Researcher: The target is a PD-(D/E)XK nuclease domain-containing protein from Treponema.

Target sequence: MTILLEKFVTVSYDDLGLEITNLRKALRAHNIDKALSIIKSAIADLPTIVKKDMCENYYESVVHLMFRLTGMRVVSELQSVAGRSDVVVATKDAVFIFELKMDRGQDFESVADAALNQIDENGYADRFAVNGKTMFKIGMVFSSEGKGLVGWKTR

Starting minibinder: SKKKKKKKKLLKVLVALTKALFNDKLDGEINSDNFDDDEQEIVDEMKKKWEEAEGLSKEERKFRMALALLKLFKAVAKM

Here is the predicted structure of the unmutated complex.
């Protein structure tokens, strides 16, 4: 057993469970700002990575894990050529479509709008509109300089 | 530093395992050509956990693995 596996035993499950429970509640309430604030805080507690080829995959992985842990349906279709990732989270009454983009020194609004435009271009709205669920489109902007989740914009 | 480089390598393994889980490829091959002994041990232990949970629903197996992975990400933060 590695030293990491021993440290695994010492990580508090109660703190993680509360964090995930609050994320689930926020999504059920359609409170996107609260949901993303929880994700932002969780990422702030994680190691800083500034290499671009690791940074995108790192944040994507953590976000996917957190959504999966809510017990909600996660649909990941994201074999994006440019390393971007869409995460789709479905509840009984809503579909949340998250697009994750790295900040490369551009204006926040420009990056967030590009993320939202990609959601529109991917055609998820057409695929899910038939289900009668409310759709939320979220552009998430991550720091390429290790500052985690910078912000988000909803459409 | 050697410590920061070790962290980066461990996080790379955790990202690879997370992707395998999301793509339903945890039963399959994870590229291990460049894994050191510690990294390979993590991969082997996670695959073993996956196999031991075979009798559970797919959703419960994925939940257990996602929990273990997130705990490992947090453990690396404390290194």
């Amino acid at each position: 057993m590695t030293i990491l596996l021993e440290k695994f035993v010492t990580v508090s499950y109660d703190d993680l469970g509360l964090e995930i429970t609050n994320l689930r509640k926020a999504l059920r309430a359609h409170n996107i700002d609260k949901a993303l604030s929880i994700i932002k805080s969780a990422i702030a507690d994680l190691p800083t990575i500034v290499k671009k080829d690791m940074c995108e995959n790192y944040y994507e992985s953590v976000v996917h894990l957190m959504f999966r842990l809510t017990g909600m349906r996660v649909v990941s279709e994201l074999q994006s050529v440019a390393g971007r990732s869409d995460v789709v989270v479905a509840t009984k009454d809503a579909v949340f479509i998250f697009e994750l983009k790295m900040d490369r020194g551009q204006d926040f609004e420009s990056v967030a709008d590009a993320a939202l435009n990609q959601i529109d271009e991917n055609g998820y709205a057409d695929r899910f509109a038939v289900n009668g669920k409310t759709m939320f489109k979220i552009g998430m902007v991550f720091s390429s300089e290790g500052k985690g989740l910078v912000g988000w914009k909803t459409r | 530093s050697k410590k920061k480089k070790k962290k980066k390598k461990l996080l790379k393994v955790l990202v690879a395992l997370t992707k395998a889980l999301f793509n339903d490829k945890l039963d399959g091959e994870i590229n291990s050509d460049n894994f050191d002994d510690d990294e390979q041990e993590i991969v082997d232990e996670m695959k073993k956990k996956w196999e031991e949970a075979e009798g559970l629903s797919k959703e419960e197996r994925k939940f257990r693995m996602a929990l273990a992975l997130l705990k490992l990400f947090k453990a690396v933060a404390k290194m």

Modeller: All structures and binding changes here come from computation, not measurement.

Researcher: The first step is F to W at binder position 22. What happens?

Modeller: Predicted binding is essentially unchanged, so F stays. From helix 1, F22 rests against the target's H64, L65 and R68. The larger ring keeps H64 and trades the others for the target's Q79, which loses its hydrogen bond to binder N23.

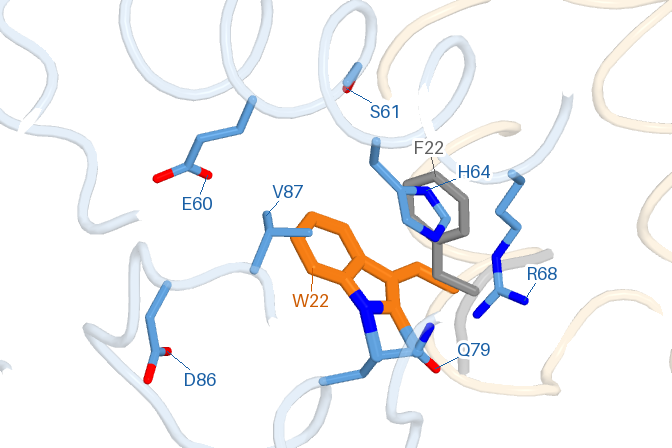
F to W at position 22 near target H64, R68 and Q79, with the old side chain gray, the new one orange and target residues blue. Dashes in these pictures mark polar contacts in a single prediction; the text follows the consensus of the predictions, so the two can differ.

Researcher: What about L to P at position 10 with L to V at position 70?

Modeller: The pair is a far poorer predicted binder, with no reliable placement on the target. L10 had touched the target's L4, and L70, in helix 4, its L16 and L69. Proline may disrupt helix 1, but the mutations can't be judged separately.

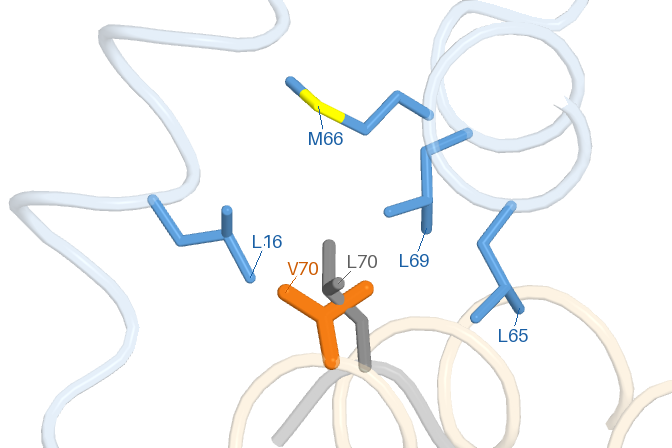
L to V at position 70, with target L16, L65, M66 and L69.

Researcher: And E to Y at position 45?

Modeller: The predicted effect is neutral, and E stays. This helix 3 side chain shifts from the target's L5 to its M1, apparently exchanging one contact for another without benefit.

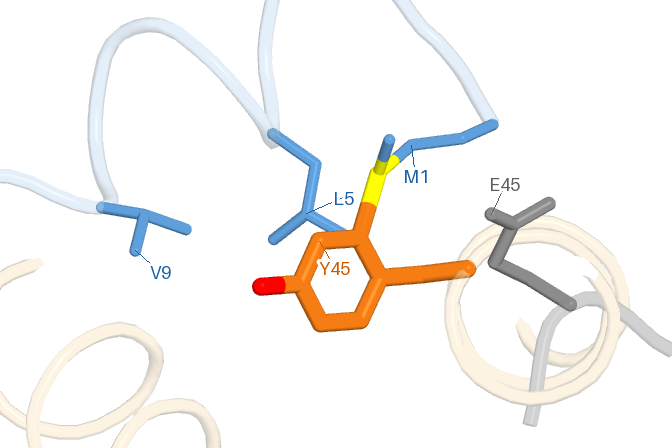
E to Y at position 45, with target M1, L5 and V9.

Researcher: Next comes K to N at position 62 with L to A at position 70.

Modeller: Affinity is expected to stay about level, and neither is kept. K62 had no stable partner, and asparagine just grazes the target's R68. Alanine only brushes the target leucines that L70 leaned on, so that bulk seems dispensable in this pairing.

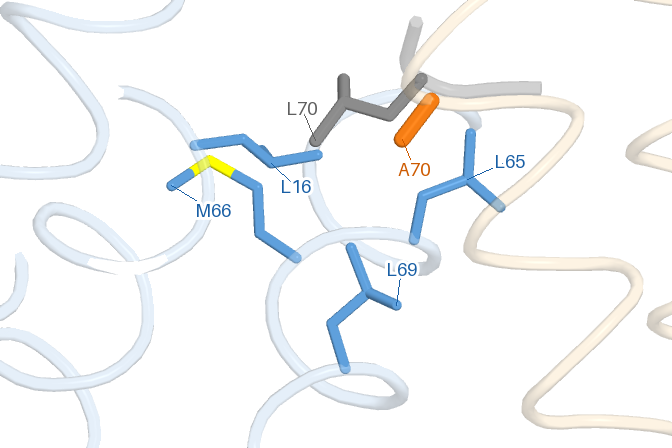
L to A at position 70, with target L16, L65, M66 and L69.

Researcher: How does K to P at position 12 fare?

Modeller: It is expected to reduce affinity and is dropped. K12 lay against the target's M54, whereas the variant's position is uncertain. Proline lacks a backbone hydrogen-bond donor and probably distorts helix 1.

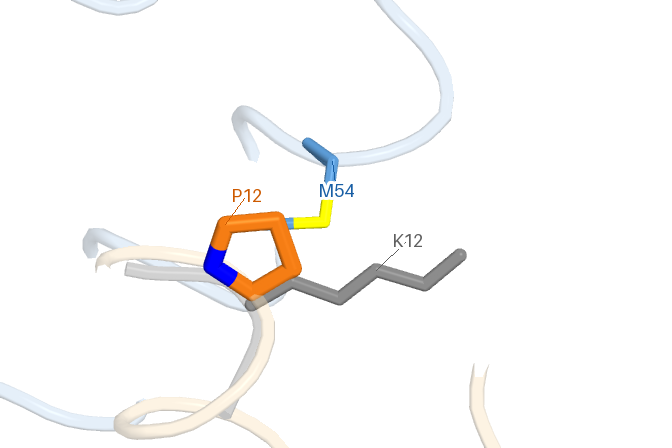
K to P at position 12, with target M54.

Researcher: What does L to Q at position 10 do?

Modeller: It gives a better predicted binder, which becomes the current lead. Glutamine touches the target's L4 just as leucine did. Binder D38 gains the target's T2, while N23 loses its hydrogen bond. These contacts don't clearly explain the gain.

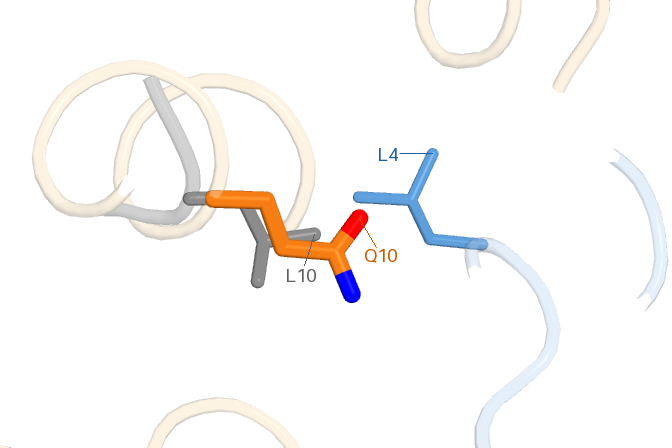
L to Q at position 10, with target L4.

Researcher: Then V to E at position 15?

Modeller: The predicted effect is strongly negative, so V stays. In helix 1, it sits against the target's N57 and Y58. Glutamate leaves no dependable arrangement to inspect, but burying a charge there is probably costly.

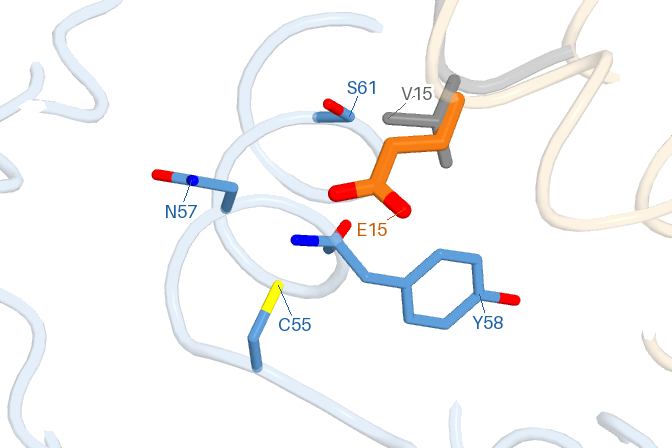
V to E at position 15, with target N57, Y58 and S61.

Researcher: And L to Y at position 69?

Modeller: That is expected to reduce affinity sharply and is discarded. Binder L69, in helix 4, meets the target's L65. The variant has no convincing bound structure, perhaps because a bulky ring with a hydroxyl doesn't fit this leucine pairing.

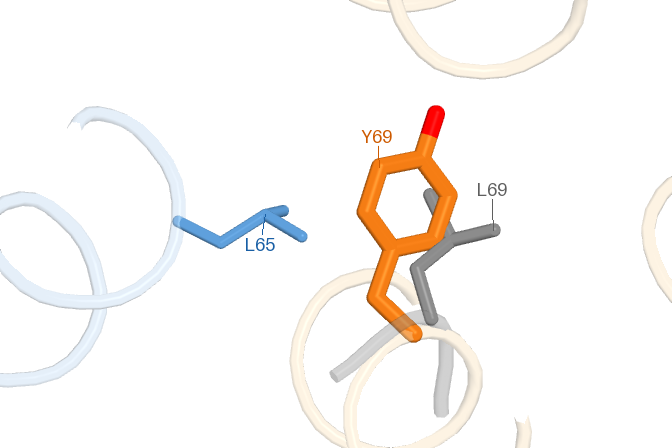
L to Y at position 69, overlaid on the earlier design's pose, with target L65.

Researcher: What about A to D at position 66?

Modeller: The predicted effect is strongly positive, making this the current lead. Alanine, in helix 4, reached only the target's L69. Aspartate keeps that, adds the target's L65 and forms a salt bridge with its R68. Pairing opposite charges beside the hydrophobic patch likely drives the gain.

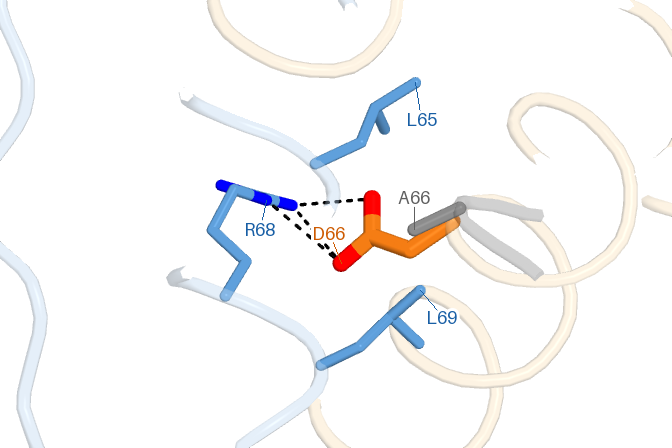
A to D at position 66, with target L65, R68 and L69.

Researcher: Next is V to L at position 13 with F to S at position 22.

Modeller: This is a poorer predicted binder, and both are dropped. Neither residue at position 13 holds a lasting target contact. F22 covered the target's H64, L65, R68 and L78, while serine merely skims R68. Losing the ring is a plausible cause, though it isn't isolated.

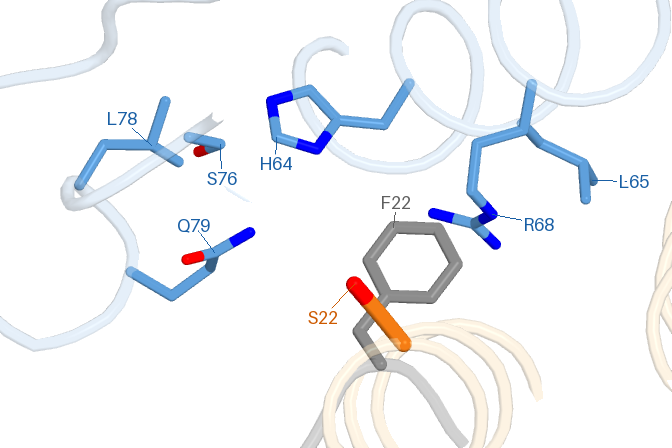
F to S at position 22, with target H64, L65, R68 and L78.

Researcher: How about K to W at position 71?

Modeller: The predicted effect is negative, so K stays. From helix 4, lysine lies along the target's F8, V11, Y13 and L16 and hydrogen-bonds to the backbone of F8. Tryptophan keeps those neighbours and adds the target's K7, but loses the bond. Binder E41 also loses the target's T2. Extra bulk seems a poor substitute for those polar links.

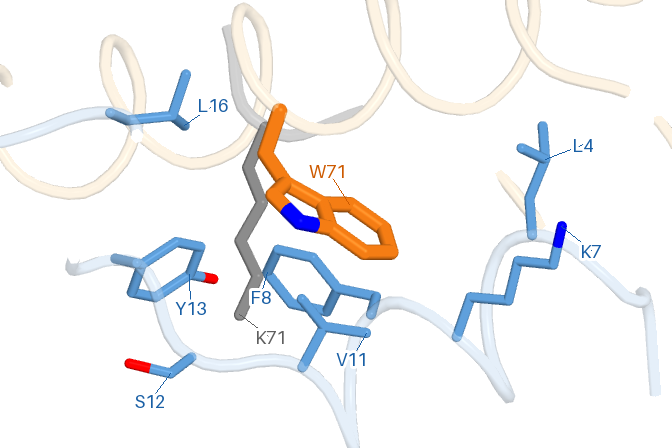
K to W at position 71, with target K7, F8, V11, Y13 and L16.

Researcher: And K to I at position 8 with E to I at position 45?

Modeller: Together they are expected to enhance affinity, and both enter the current lead. In helix 1, K8 hardly reached the target's M54, whereas isoleucine settles against its I49 and V50. I45 keeps the target's L5 and adds V9. Nonpolar side chains plausibly suit both patches better than charges, but neither mutation can take sole credit.

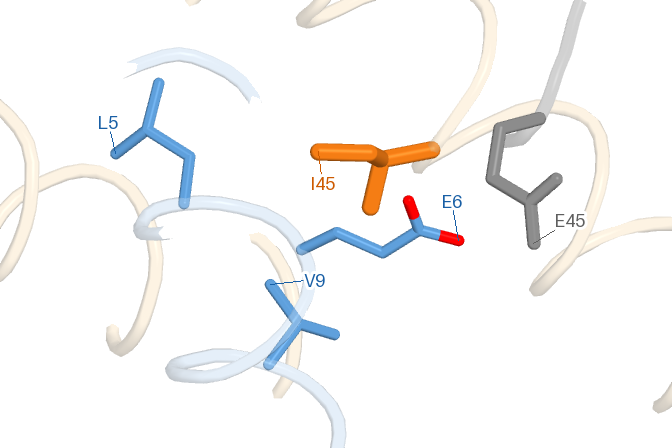
E to I at position 45, with target L5, E6 and V9.

Researcher: What follows from F to L at position 63 with L to I at position 70?

Modeller: A far poorer predicted binder, with no trustworthy placement, so neither is kept. In helix 4, F63 touched the target's L69, and L70 its L16, L65, M66 and L69. Since alanine was tolerated at position 70, branching near the backbone, shared by isoleucine and valine, may be the trouble. Each came with another mutation, however, and losing F63 could matter here.

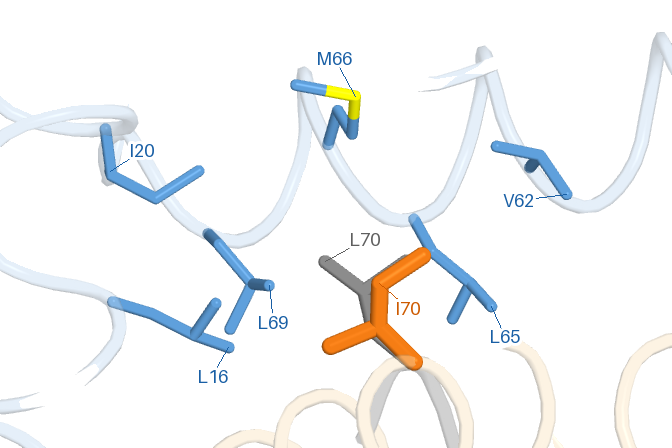
L to I at position 70, with target L16, L65, M66 and L69.

Researcher: Then I to V at position 45 with A to I at position 75?

Modeller: The predicted effect is negligible, and the current lead stands. Valine keeps the target's L5 and swaps its V9 for F8. In helix 4, I75 adds the target's K7 to alanine's contact with F8. Binder K71 and L72 lose V9, so gains and losses may cancel.

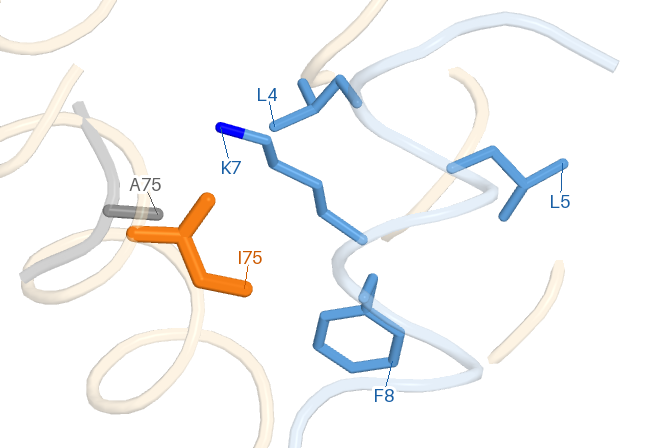
A to I at position 75, with target K7 and F8.

Researcher: What about F to Y at position 22?

Modeller: It is expected to reduce affinity, so F stays. Tyrosine keeps the target's H64 and R68 and hydrogen-bonds to the backbone of its S76, but leaves L65. Tryptophan also left L65 in an earlier design, without a predicted penalty, so that loss alone is no explanation. Accommodating the hydroxyl may cost more than its bond returns.

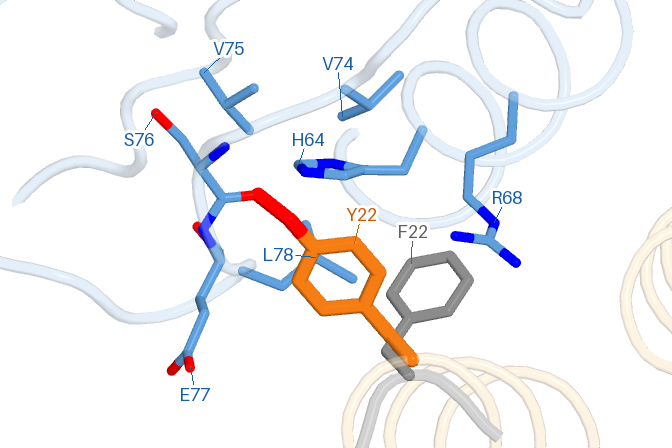
F to Y at position 22, with target H64, R68 and S76.

Researcher: And V to I at position 15?

Modeller: Predicted affinity holds steady, and V is retained. In the current lead, valine touches the target's N57, and isoleucine reaches Y58 too. The site seems to accept a slightly larger nonpolar group without rewarding it.

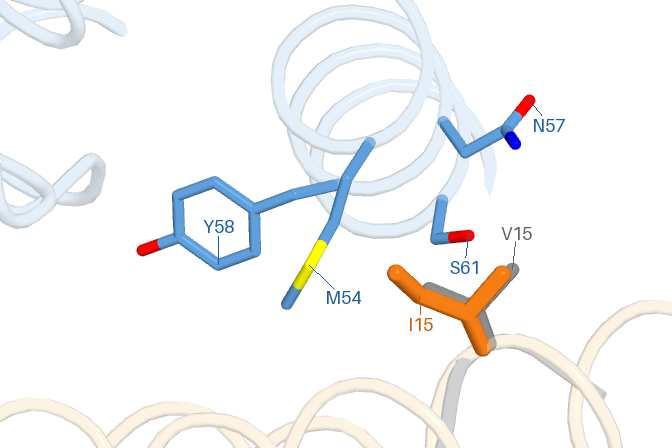
V to I at position 15, with target N57 and Y58.

Researcher: How does Q to M at position 10 compare?

Modeller: It is neither a better nor a poorer predicted binder, so Q stays. Glutamine now only brushes the target's L5, while methionine rests on its L4. Hydrophobic contact here brings no evident advantage.

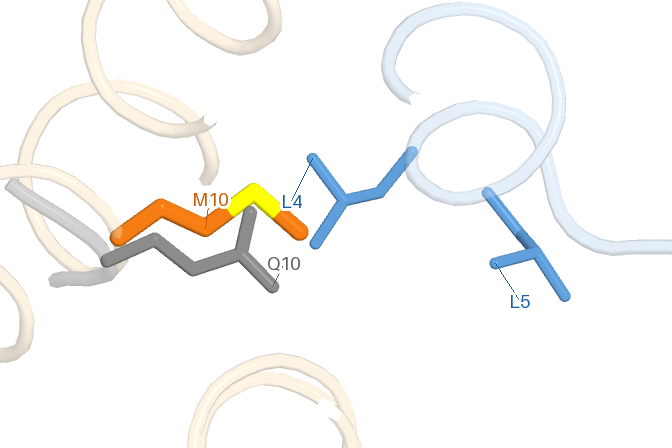
Q to M at position 10, with target L4 and L5.

Researcher: Which design is best overall?

Modeller: The one combining K to I at position 8, L to Q at position 10, E to I at position 45 and A to D at position 66. It is a far better predicted binder than the start, with a confidently modelled interface.

Final sequence: SKKKKKKIKQLKVLVALTKALFNDKLDGEINSDNFDDDEQEIVDIMKKKWEEAEGLSKEERKFRMDLALLKLFKAVAKM

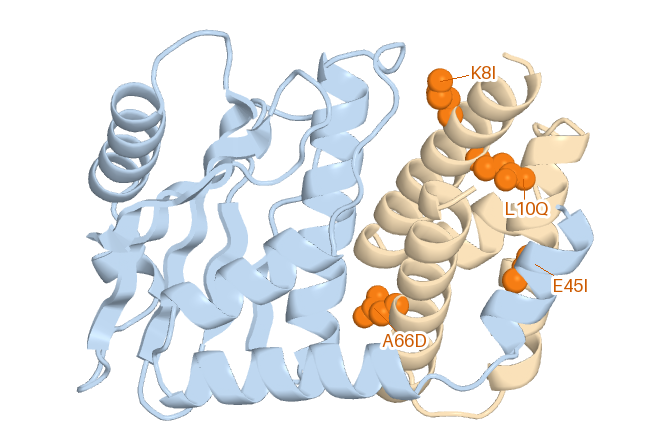
The final complex, with the target pale blue, the binder pale orange and side chains that differ from the start as orange spheres.

Researcher: So what does this target want from a binder?

Modeller: The predictions favor a largely hydrophobic face with well-placed charges. Binder helix 4 carries much of it, with F63, L67, L69, L70 and F73 against the target's nonpolar patch around L16, V62, L65 and L69. Aspartate at position 66, opposite the target's R68, gives the clearest predicted gain. Lysine is favored over tryptophan at position 71, where it can bond to the target's backbone, and binder K74 pairs with the target's E19.

In helix 1, the predictions favor valine or isoleucine at position 15, phenylalanine or possibly tryptophan at 22, and glutamine or methionine at 10. Isoleucines at 8 and 45 are favored as a pair, facing the target's I49 and V50 and its L5 and V9, respectively.

They argue against proline within helix 1, glutamate at 15, tyrosine at 22 or 69 and, less certainly, serine at 22 and valine or isoleucine at 70.